# Fitting a nanobody to ribosomal protein bL17

An isoleucine sits in a loop of the target, with charged residues on one side and two glycines on the other. What should a binder place around it? The target is large ribosomal subunit protein bL17 from Candidatus Gottesmanbacteria, and the binder is a nanobody. Every structure and outcome here is computed rather than measured.

Target sequence: MKHRVFGKKLNRDIKERKALFRNLINSLIIYGRIKTTLAKAKAIRSLIEKLVTKAKDGSRSQVNQIASFLTRKEPVKKLVNEIAPRFKDKIGGYIRMVRIGKRQGDNAEVVMMEWTAPPAPQTPLKPASAKSTDKKNAEKPKKVKTEKKK

Starting nanobody: QVQLVESGGGLVQAGGSLRLSCTASGRTDSIEDGAWFRQAPGKERDRVSAIYGGGGRTWYHDSVKGRFTISRDNAKNTVYLQMNSLKPEDTAVYYCAALFLEDKETEEYEQYWGQGTQVTVSS

Structure prediction before any mutation:
């Protein structure tokens, strides 16, 4: 039965796509850039734009919607407190795609997705963070979001 | 090259209405996303409303929901802000922002600003 087969495949594909997109977006938020195929990068651009827009609003309702999608506390905090403020006066174009080349096997075009705002300052104040709760909190107030590069 | 021209600002009594327009020139392609910002004296510029993509998905700041409506006319490359039930706290310079696609392959965009139009709401 055509509809039954398509219905099952479509429902599984939706769940798999959502999980894939969530993982890519969480990684982008946490690491500041990701490698992926051009097709996947284009597919998630709209979602990223919507999430940044919600994060710039910053209301409790908007942050809850972000948290519902990302499901992880750390990316939500970083998006709202560190990344979104960089784009206060932008209405879009938060992401660029830098071509890297084609992947072996299937020749898929691979890109680096990254934020268009300058990277947050990586001060020598501390090395790459260990998985300590104290270290996660150490970054929030001092200087990260006050450094704007032109 | 790209210029955004705002119009429709002015003085109005509380409870009144104004319609702002923002027309882009210097491009043959349509605005991808449009927005209105406002800046009251001594305050930071705040986003008021935005309209995204060809589907016309909109966003409104909580302080203007239900009173303001953003819309667009792609044939005229124009973004509108209908402002109803105006309050003195809506007094500000209103700025149009528009986003254009610069490179479809990399999805690079450029944002442009208008010069602003004054809106003054008297008690």
């Amino acid at each position: 039965m055509k509809h039954r087969v398509f219905g099952k495949k479509l429902n599984r594909d939706i769940k798999e796509r959502k999980a894939l997109f969530r993982n890519l977006i969480n990684s982008l938020i946490i690491y500041g850039r990701i490698k992926t195929t051009l097709a996947k990068a284009k597919a998630i651009r709209s979602l990223i734009e919507k999430l940044v827009t919600k994060a710039k609003d910053g209301s409790r309702s908007q942050v809850n919607q972000i948290a519902s999608f990302l499901t992880r506390k750390e990316p939500v905090k970083k998006l709202v407190n560190e990344i979104a403020p960089r784009f206060k006066d932008k209405i879009g174009g938060y992401i660029r795609m830098v071509r890297i080349g084609k992947r072996q096997g299937d020749n898929a075009e691979v890109v680096m997705m990254e934020w268009t705002a300058p990277p947050a300052p990586q001060t020598p104040l501390k090395p790459a963070s260990a998985k300590s709760t104290d270290k996660k909190n150490a970054e929030k107030p001092k200087k990260v979001k006050t450094e704007k590069k032109k | 090259q790209v210029q955004l021209v705002e119009s429709g600002g002015g003085l109005v009594q509380a409870g009144g209405s104004l319609r702002l327009s923002c027309t882009a020139s210097g491009r043959t392609d349509s605005i991808e996303d449009g927005a209105w910002f406002r800046q009251a004296p001594g305050k930071e510029r705040d986003r008021v409303s935005a309209i995204y993509g060809g589907g016309g998905r909109t966003w409104y700041h909580d302080s203007v929901k239900g009173r303001f409506t953003i819309s667009r006319d792609n044939a005229k490359n124009t973004v509108y802000l209908q402002m109803n039930s105006l309050k003195p706290e809506d007094t500000a310079v209103y700025y149009c922002a528009a986003l254009f696609l610069e490179d479809k392959e990399t999805e690079e965009y450029e944002q442009y600003w208008g010069q602003g139009t004054q809106v003054t709401v008297s008690s």

Numbering runs sequentially along each chain, without an antibody scheme. Each trial makes replacements in the incumbent, the best nanobody so far.

## 1. Y52L and Q111L

Binder Tyr52, in CDR2, rests against target Thr53. Binder Gln111, in CDR3, hydrogen-bonds to the target backbone at Asp89 and Ile91 and touches Lys90 and Ile91. What happens when both become leucine?

The modelled interaction gets far weaker, with no reliable pose. Leucine's side chain cannot make those hydrogen bonds, a plausible cause, though the replacements are not separated.

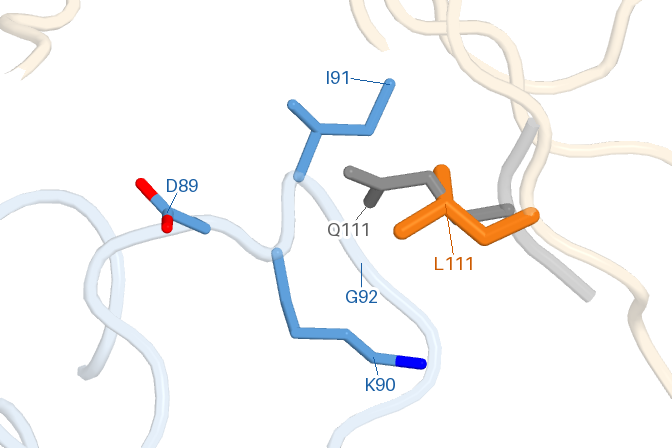
Q111L laid onto the earlier pose near target Asp89 to Gly92, with the old side chain gray, the new orange and target residues blue. Throughout, dashed lines are the polar contacts of just the one model drawn; the text goes by what most predictions agree on, which may be fewer bonds.

## 2. L99R and Y109F

In CDR3, Leu99 lies against target Ile91 and Gly92, while Tyr109 touches target Gly93 and hydrogen-bonds to target Arg45. How do arginine and phenylalanine compare?

They bring a predicted loss. Binder Arg99 keeps leucine's partners, but Phe109 only grazes target Arg45. The missing hydroxyl or the charge beside a nonpolar residue could be responsible.

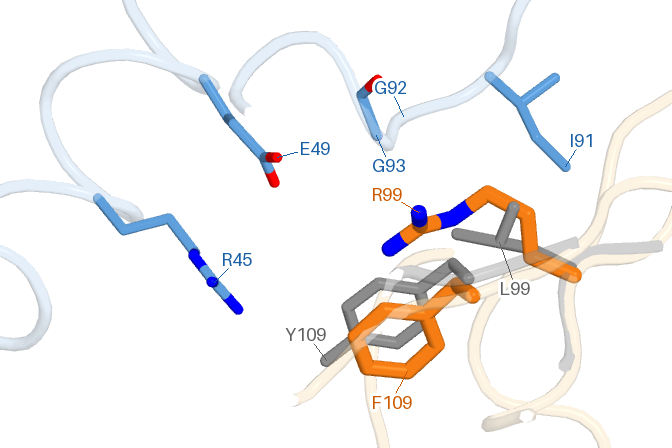
L99R and Y109F in the new pose, with target Arg45, Ile91 and Gly93.

## 3. A35K and A98L

Binder Ala35, in CDR1, contacts target Ile91, which Ala98 of CDR3 just reaches. What do longer side chains do here?

The predicted loss is large, and no dependable pose emerges. Crowding around target Ile91 is a reasonable inference.

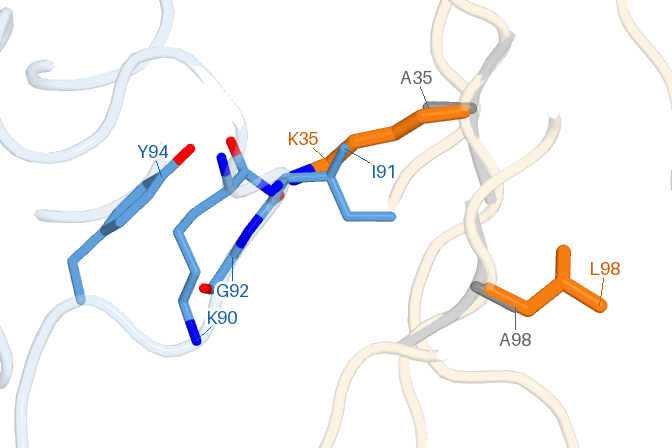
A35K and A98L laid onto the earlier pose, near target Ile91 and Tyr94.

## 4. Y109Q

Binder Tyr109 leans on target Arg45 and Gly93, hydrogen-bonding to the arginine. What if glutamine takes its place?

The modelled interaction gets stronger, and this becomes the incumbent. In a shifted pose, Gln109 hydrogen-bonds to the backbone of target Gly93, and binder Thr106 gains a backbone hydrogen bond with target Arg45. Some contacts with target Met97 and Arg99 go. A flexible amide probably suits the accessible backbone of a glycine.

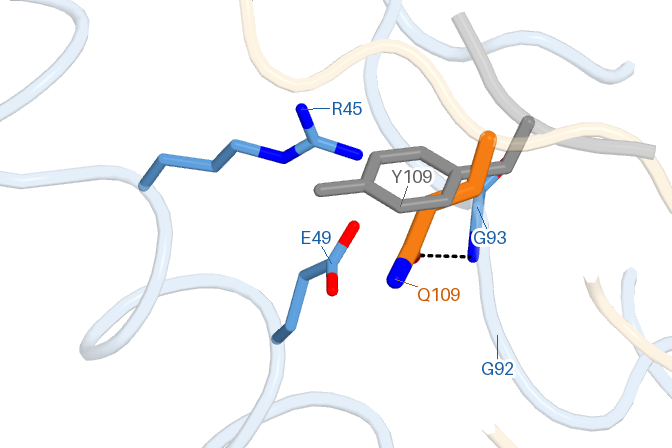
Y109Q beside target Arg45, Glu49, Gly92 and Gly93.

## 5. G34D and A35F

In CDR1, Gly34 skims target Ile91 and Ala35 sits against it. How do aspartate and phenylalanine fare?

The modelled interaction is much weaker, leaving the pose uncertain. Either charge or bulk may disturb the fit around the isoleucine.

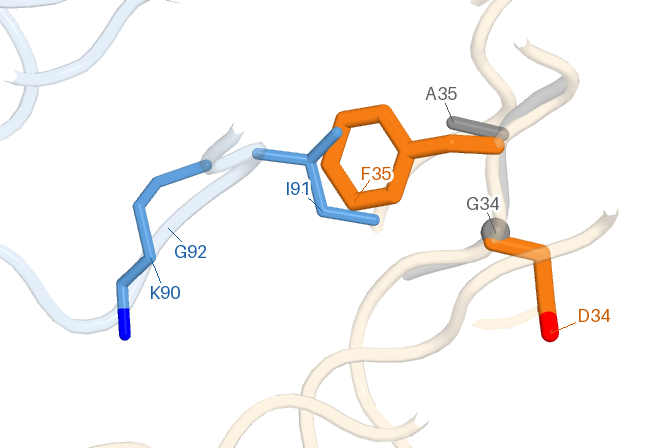
G34D and A35F laid onto the earlier pose, near target Lys90, Ile91 and Gly92.

## 6. E102W

Glu102 of CDR3 has no consistent partner on the target. Does tryptophan change anything?

Yes, there is a predicted loss. Trp102 finds no steady partner either, but the pose moves, breaking binder Asp46's salt bridge to target Lys88 and binder Thr106's bond to target Arg45. Local contacts do not explain the movement.

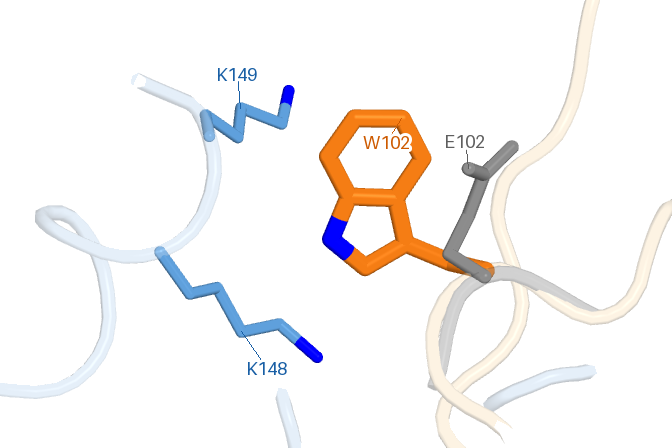
E102W in the new pose, with target Lys148 and Lys149.

## 7. Y52N and A97R

Binder Tyr52 and Ala97, the latter at the start of CDR3, both lightly brush target Ile91. What follows from asparagine and arginine?

A large predicted loss follows, without a trustworthy pose. Arginine may be too large for the base of CDR3, though its effect is not isolated.

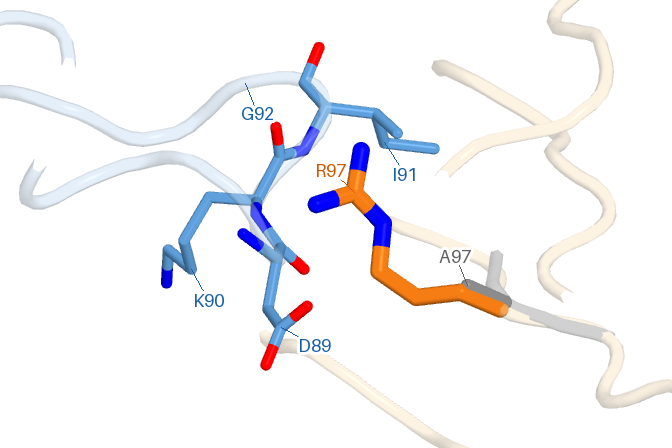
A97R laid onto the earlier pose, near target Asp89 to Gly92.

## 8. D33N and E107G

Asp33 of CDR1 touches target Ile91. Glu107 of CDR3 lies along target Arg45 and makes a backbone hydrogen bond with it. What does replacing both acids do?

It yields a predicted gain, and both replacements are carried forward. Binder Asn33 adds a hydrogen bond to the backbone of target Ile91, plausibly because an amide can donate where a carboxylate cannot. Binder Gly107 scarcely reaches target Ile95, while target Arg45 gains a bond with binder Gln109 and loses one with Thr106. The credit cannot be divided.

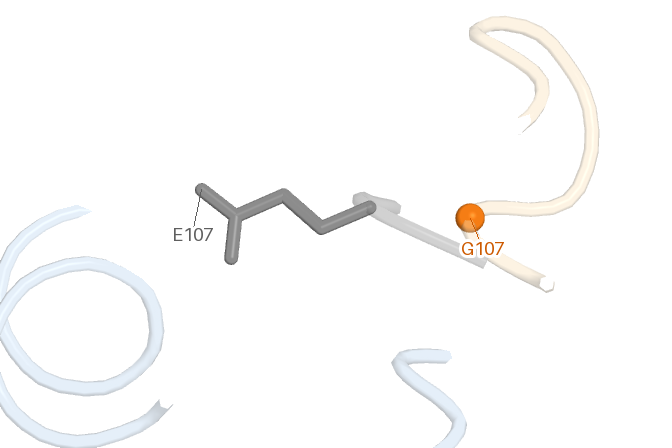
E107G in the new pose, with no target residue near enough to draw.

## 9. G34I

Binder Gly34 makes only glancing contact with target Ile91. How about setting one isoleucine beside another?

The modelled interaction gets far weaker, and no convincing pose remains. This single replacement suggests that the position needs glycine's small size or backbone freedom.

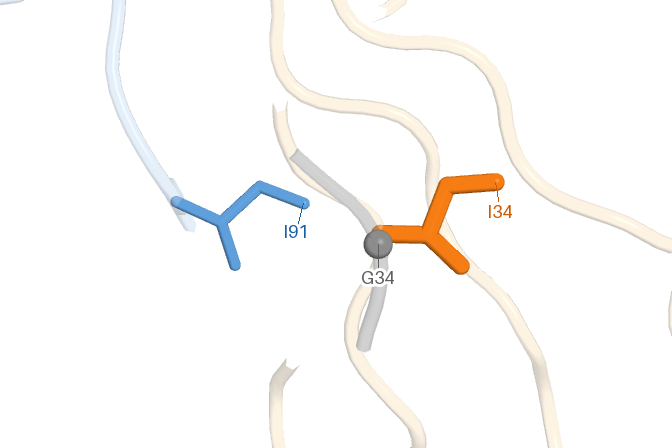
G34I laid onto the earlier pose, beside target Ile91.

## 10. A35M and W59H

Binder Ala35 meets target Ile91, and Trp59 of CDR2 hydrogen-bonds to target Asp57. What do methionine and histidine offer?

The result is a large predicted loss, with no reliable placement. Every enlargement of Ala35 has gone this way, which suggests tight space, although each came with a second replacement.

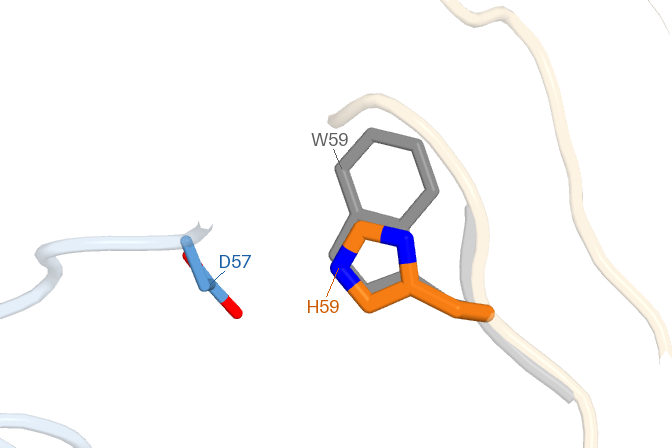
W59H laid onto the earlier pose, beside target Asp57.

## 11. T106D and Q111V

Binder Thr106 grazes target Met97, while Gln111 bonds to the target backbone at Asp89 and Ile91. Where do aspartate and valine lead?

They lead to a much weaker modelled interaction and an unsettled pose. Valine, like leucine earlier, lacks glutamine's amide, a likely cost, though Asp106 may contribute.

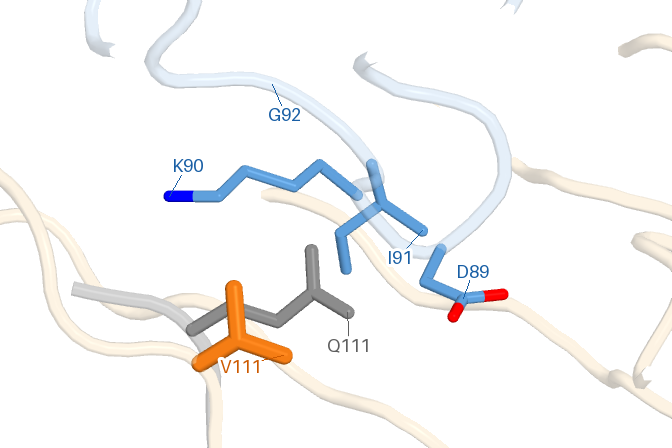
Q111V beside target Asp89, Lys90, Ile91 and Gly92.

## 12. Y52V and E108D

Binder Tyr52 touches target Thr53, and Glu108 of CDR3 forms a salt bridge with target Arg96. What if both are shortened?

A predicted gain makes this the incumbent. Val52 has no steady contact. Asp108 still touches target Arg96, but now pairs with target Arg45 and hydrogen-bonds to the backbone of target Met97.

Nearby, binder Asp103 gains a salt bridge to target Arg99, binder Glu105 meets target Leu38, and binder Thr106 regains its bond to target Arg45 as Gln109 loses its own. The shorter acid may seat CDR3 better on this basic surface, though valine could share the credit.

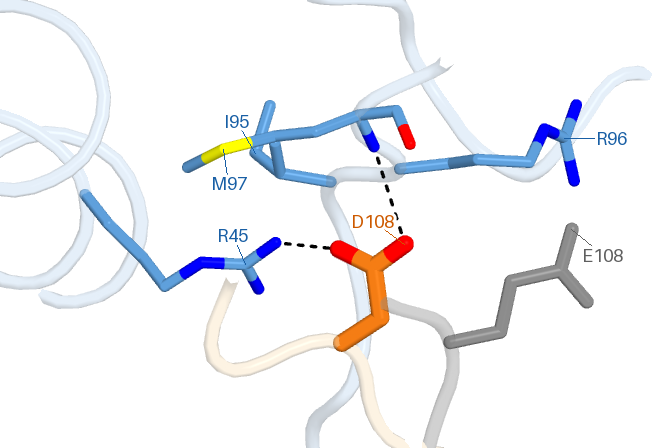
E108D among target Arg45, Ile95, Arg96 and Met97.

## 13. L99G and G107A

Binder Leu99 covers target Ile91 and Gly92, and Gly107 now makes a backbone hydrogen bond with target Arg45. What comes of shrinking one and enlarging the other?

The modelled interaction weakens sharply. The pose shifts, Gly99 hardly reaches target Ile91, and Ala107 touches target Arg45 without the bond. Lost nonpolar cover and lost hydrogen bonding may both matter.

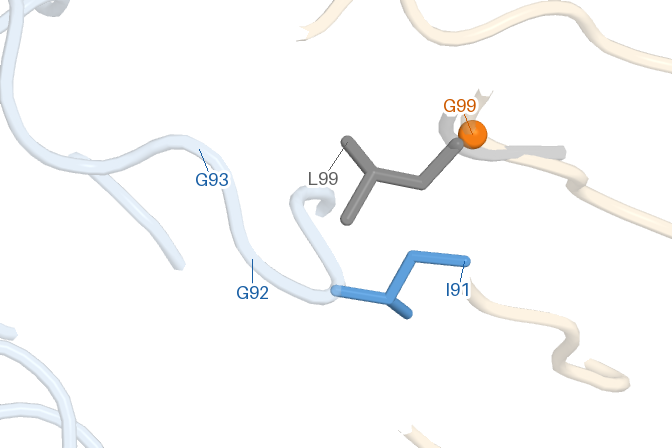
L99G beside target Ile91, Gly92 and Gly93.

## 14. G107H

Binder Gly107 holds target Arg45 through backbone alone. What does a histidine side chain bring?

It brings a predicted loss. His107 touches and hydrogen-bonds to that arginine, but the pose moves, and binder Thr106 and Asp108 lose their bonds to it. The new contact apparently comes at its neighbours' expense.

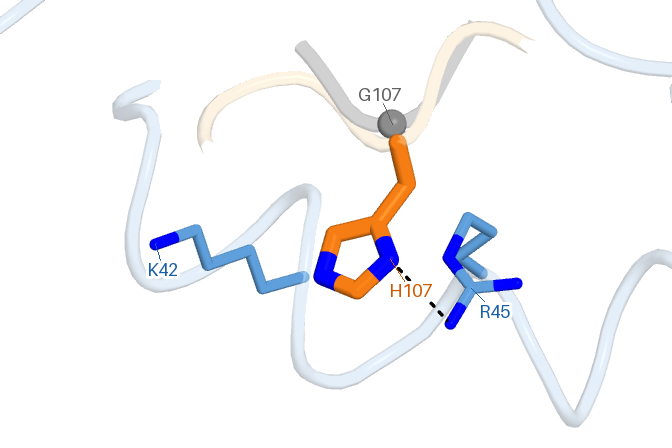
G107H in the new pose, with target Lys42 and Arg45.

## 15. D103N and T106I

Binder Asp103 pairs with target Arg99, while Thr106 touches target Met97 and makes a backbone bond with target Arg45. How do asparagine and isoleucine perform?

The predicted loss is large. Asn103 has no steady partner, Ile106 lies against target Met97 and Arg99, and the shifted pose lacks the backbone bonds from binder positions 106 and 107 to target Arg45. Extra packing seems a poor exchange for these polar links.

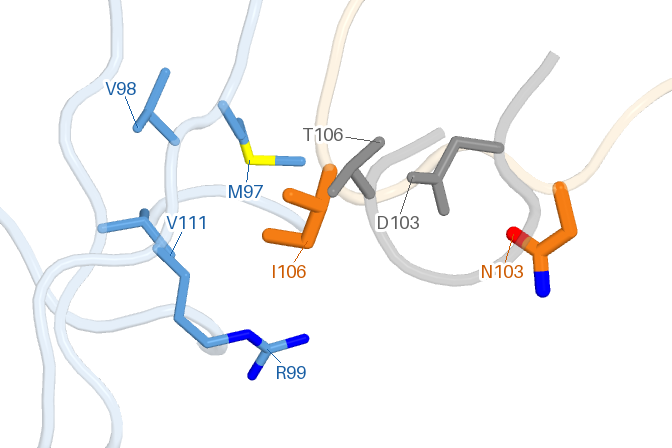
T106I and D103N in the new pose, near target Met97, Val98 and Arg99.

## 16. G34S and L99F

Binder Gly34 skims target Ile91, and Leu99 contacts both it and target Gly92. What happens with serine and phenylalanine?

The modelled interaction gets far weaker. Ser34 still only skims, and Phe99 extends to target Gly93, but the pose shifts and binder Asp103 and Thr106 lose their contacts. Either enlargement might displace CDR3.

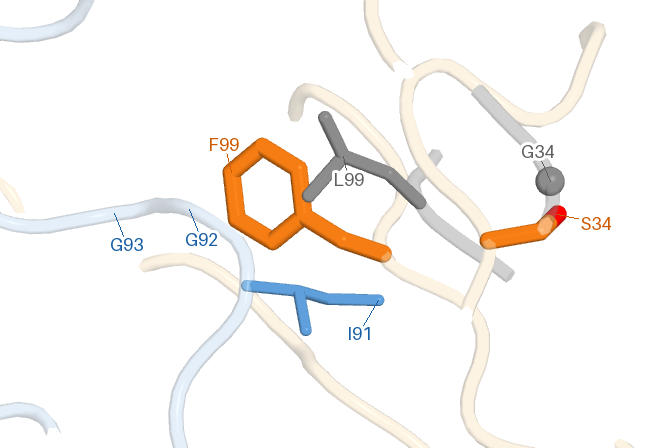
L99F and G34S beside target Ile91, Gly92 and Gly93.

## What the target asks of a binder

The best design comes from trial 12 and carries D33N, Y52V, E107G, E108D and Y109Q. Its modelled interaction is far stronger than the starting nanobody's, and its interface is confidently predicted.

Final nanobody: QVQLVESGGGLVQAGGSLRLSCTASGRTDSIENGAWFRQAPGKERDRVSAIVGGGGRTWYHDSVKGRFTISRDNAKNTVYLQMNSLKPEDTAVYYCAALFLEDKETGDQEQYWGQGTQVTVSS

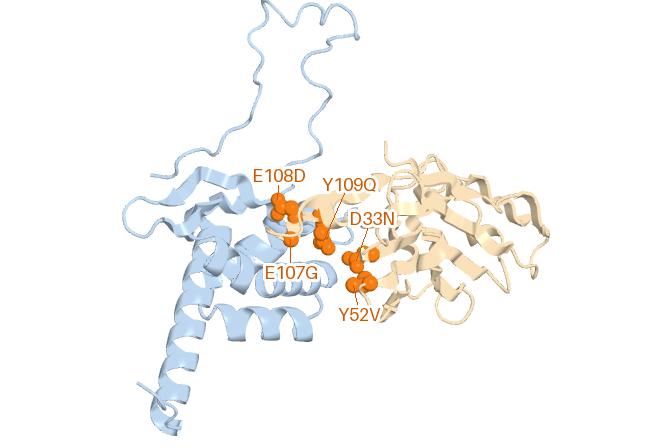
The whole final complex, with the target pale blue, the binder pale orange and side chains that differ from the start as orange spheres.

The predictions favor a close nonpolar fit around target Ile91, supplied by binder Ala35, Phe37 and Leu99, with glycine at binder position 34. They favor amides at binder positions 33, 109 and 111 to bond with that target loop's backbone. In the framework, binder Arg45 and Asp46 complement target Asp89 and Lys88.

Along CDR3, they favor aspartates at 103 and 108 facing target Arg99 and Arg45, with binder Thr106 and Gly107 making backbone bonds to the latter. They discourage bulk at binder positions 34 and 107 and tryptophan at 102. Less certainly, since the evidence comes from paired replacements, they discourage enlarging the binder's alanines at 35, 97 and 98, exchanging Leu99, or giving up the amide of Gln111.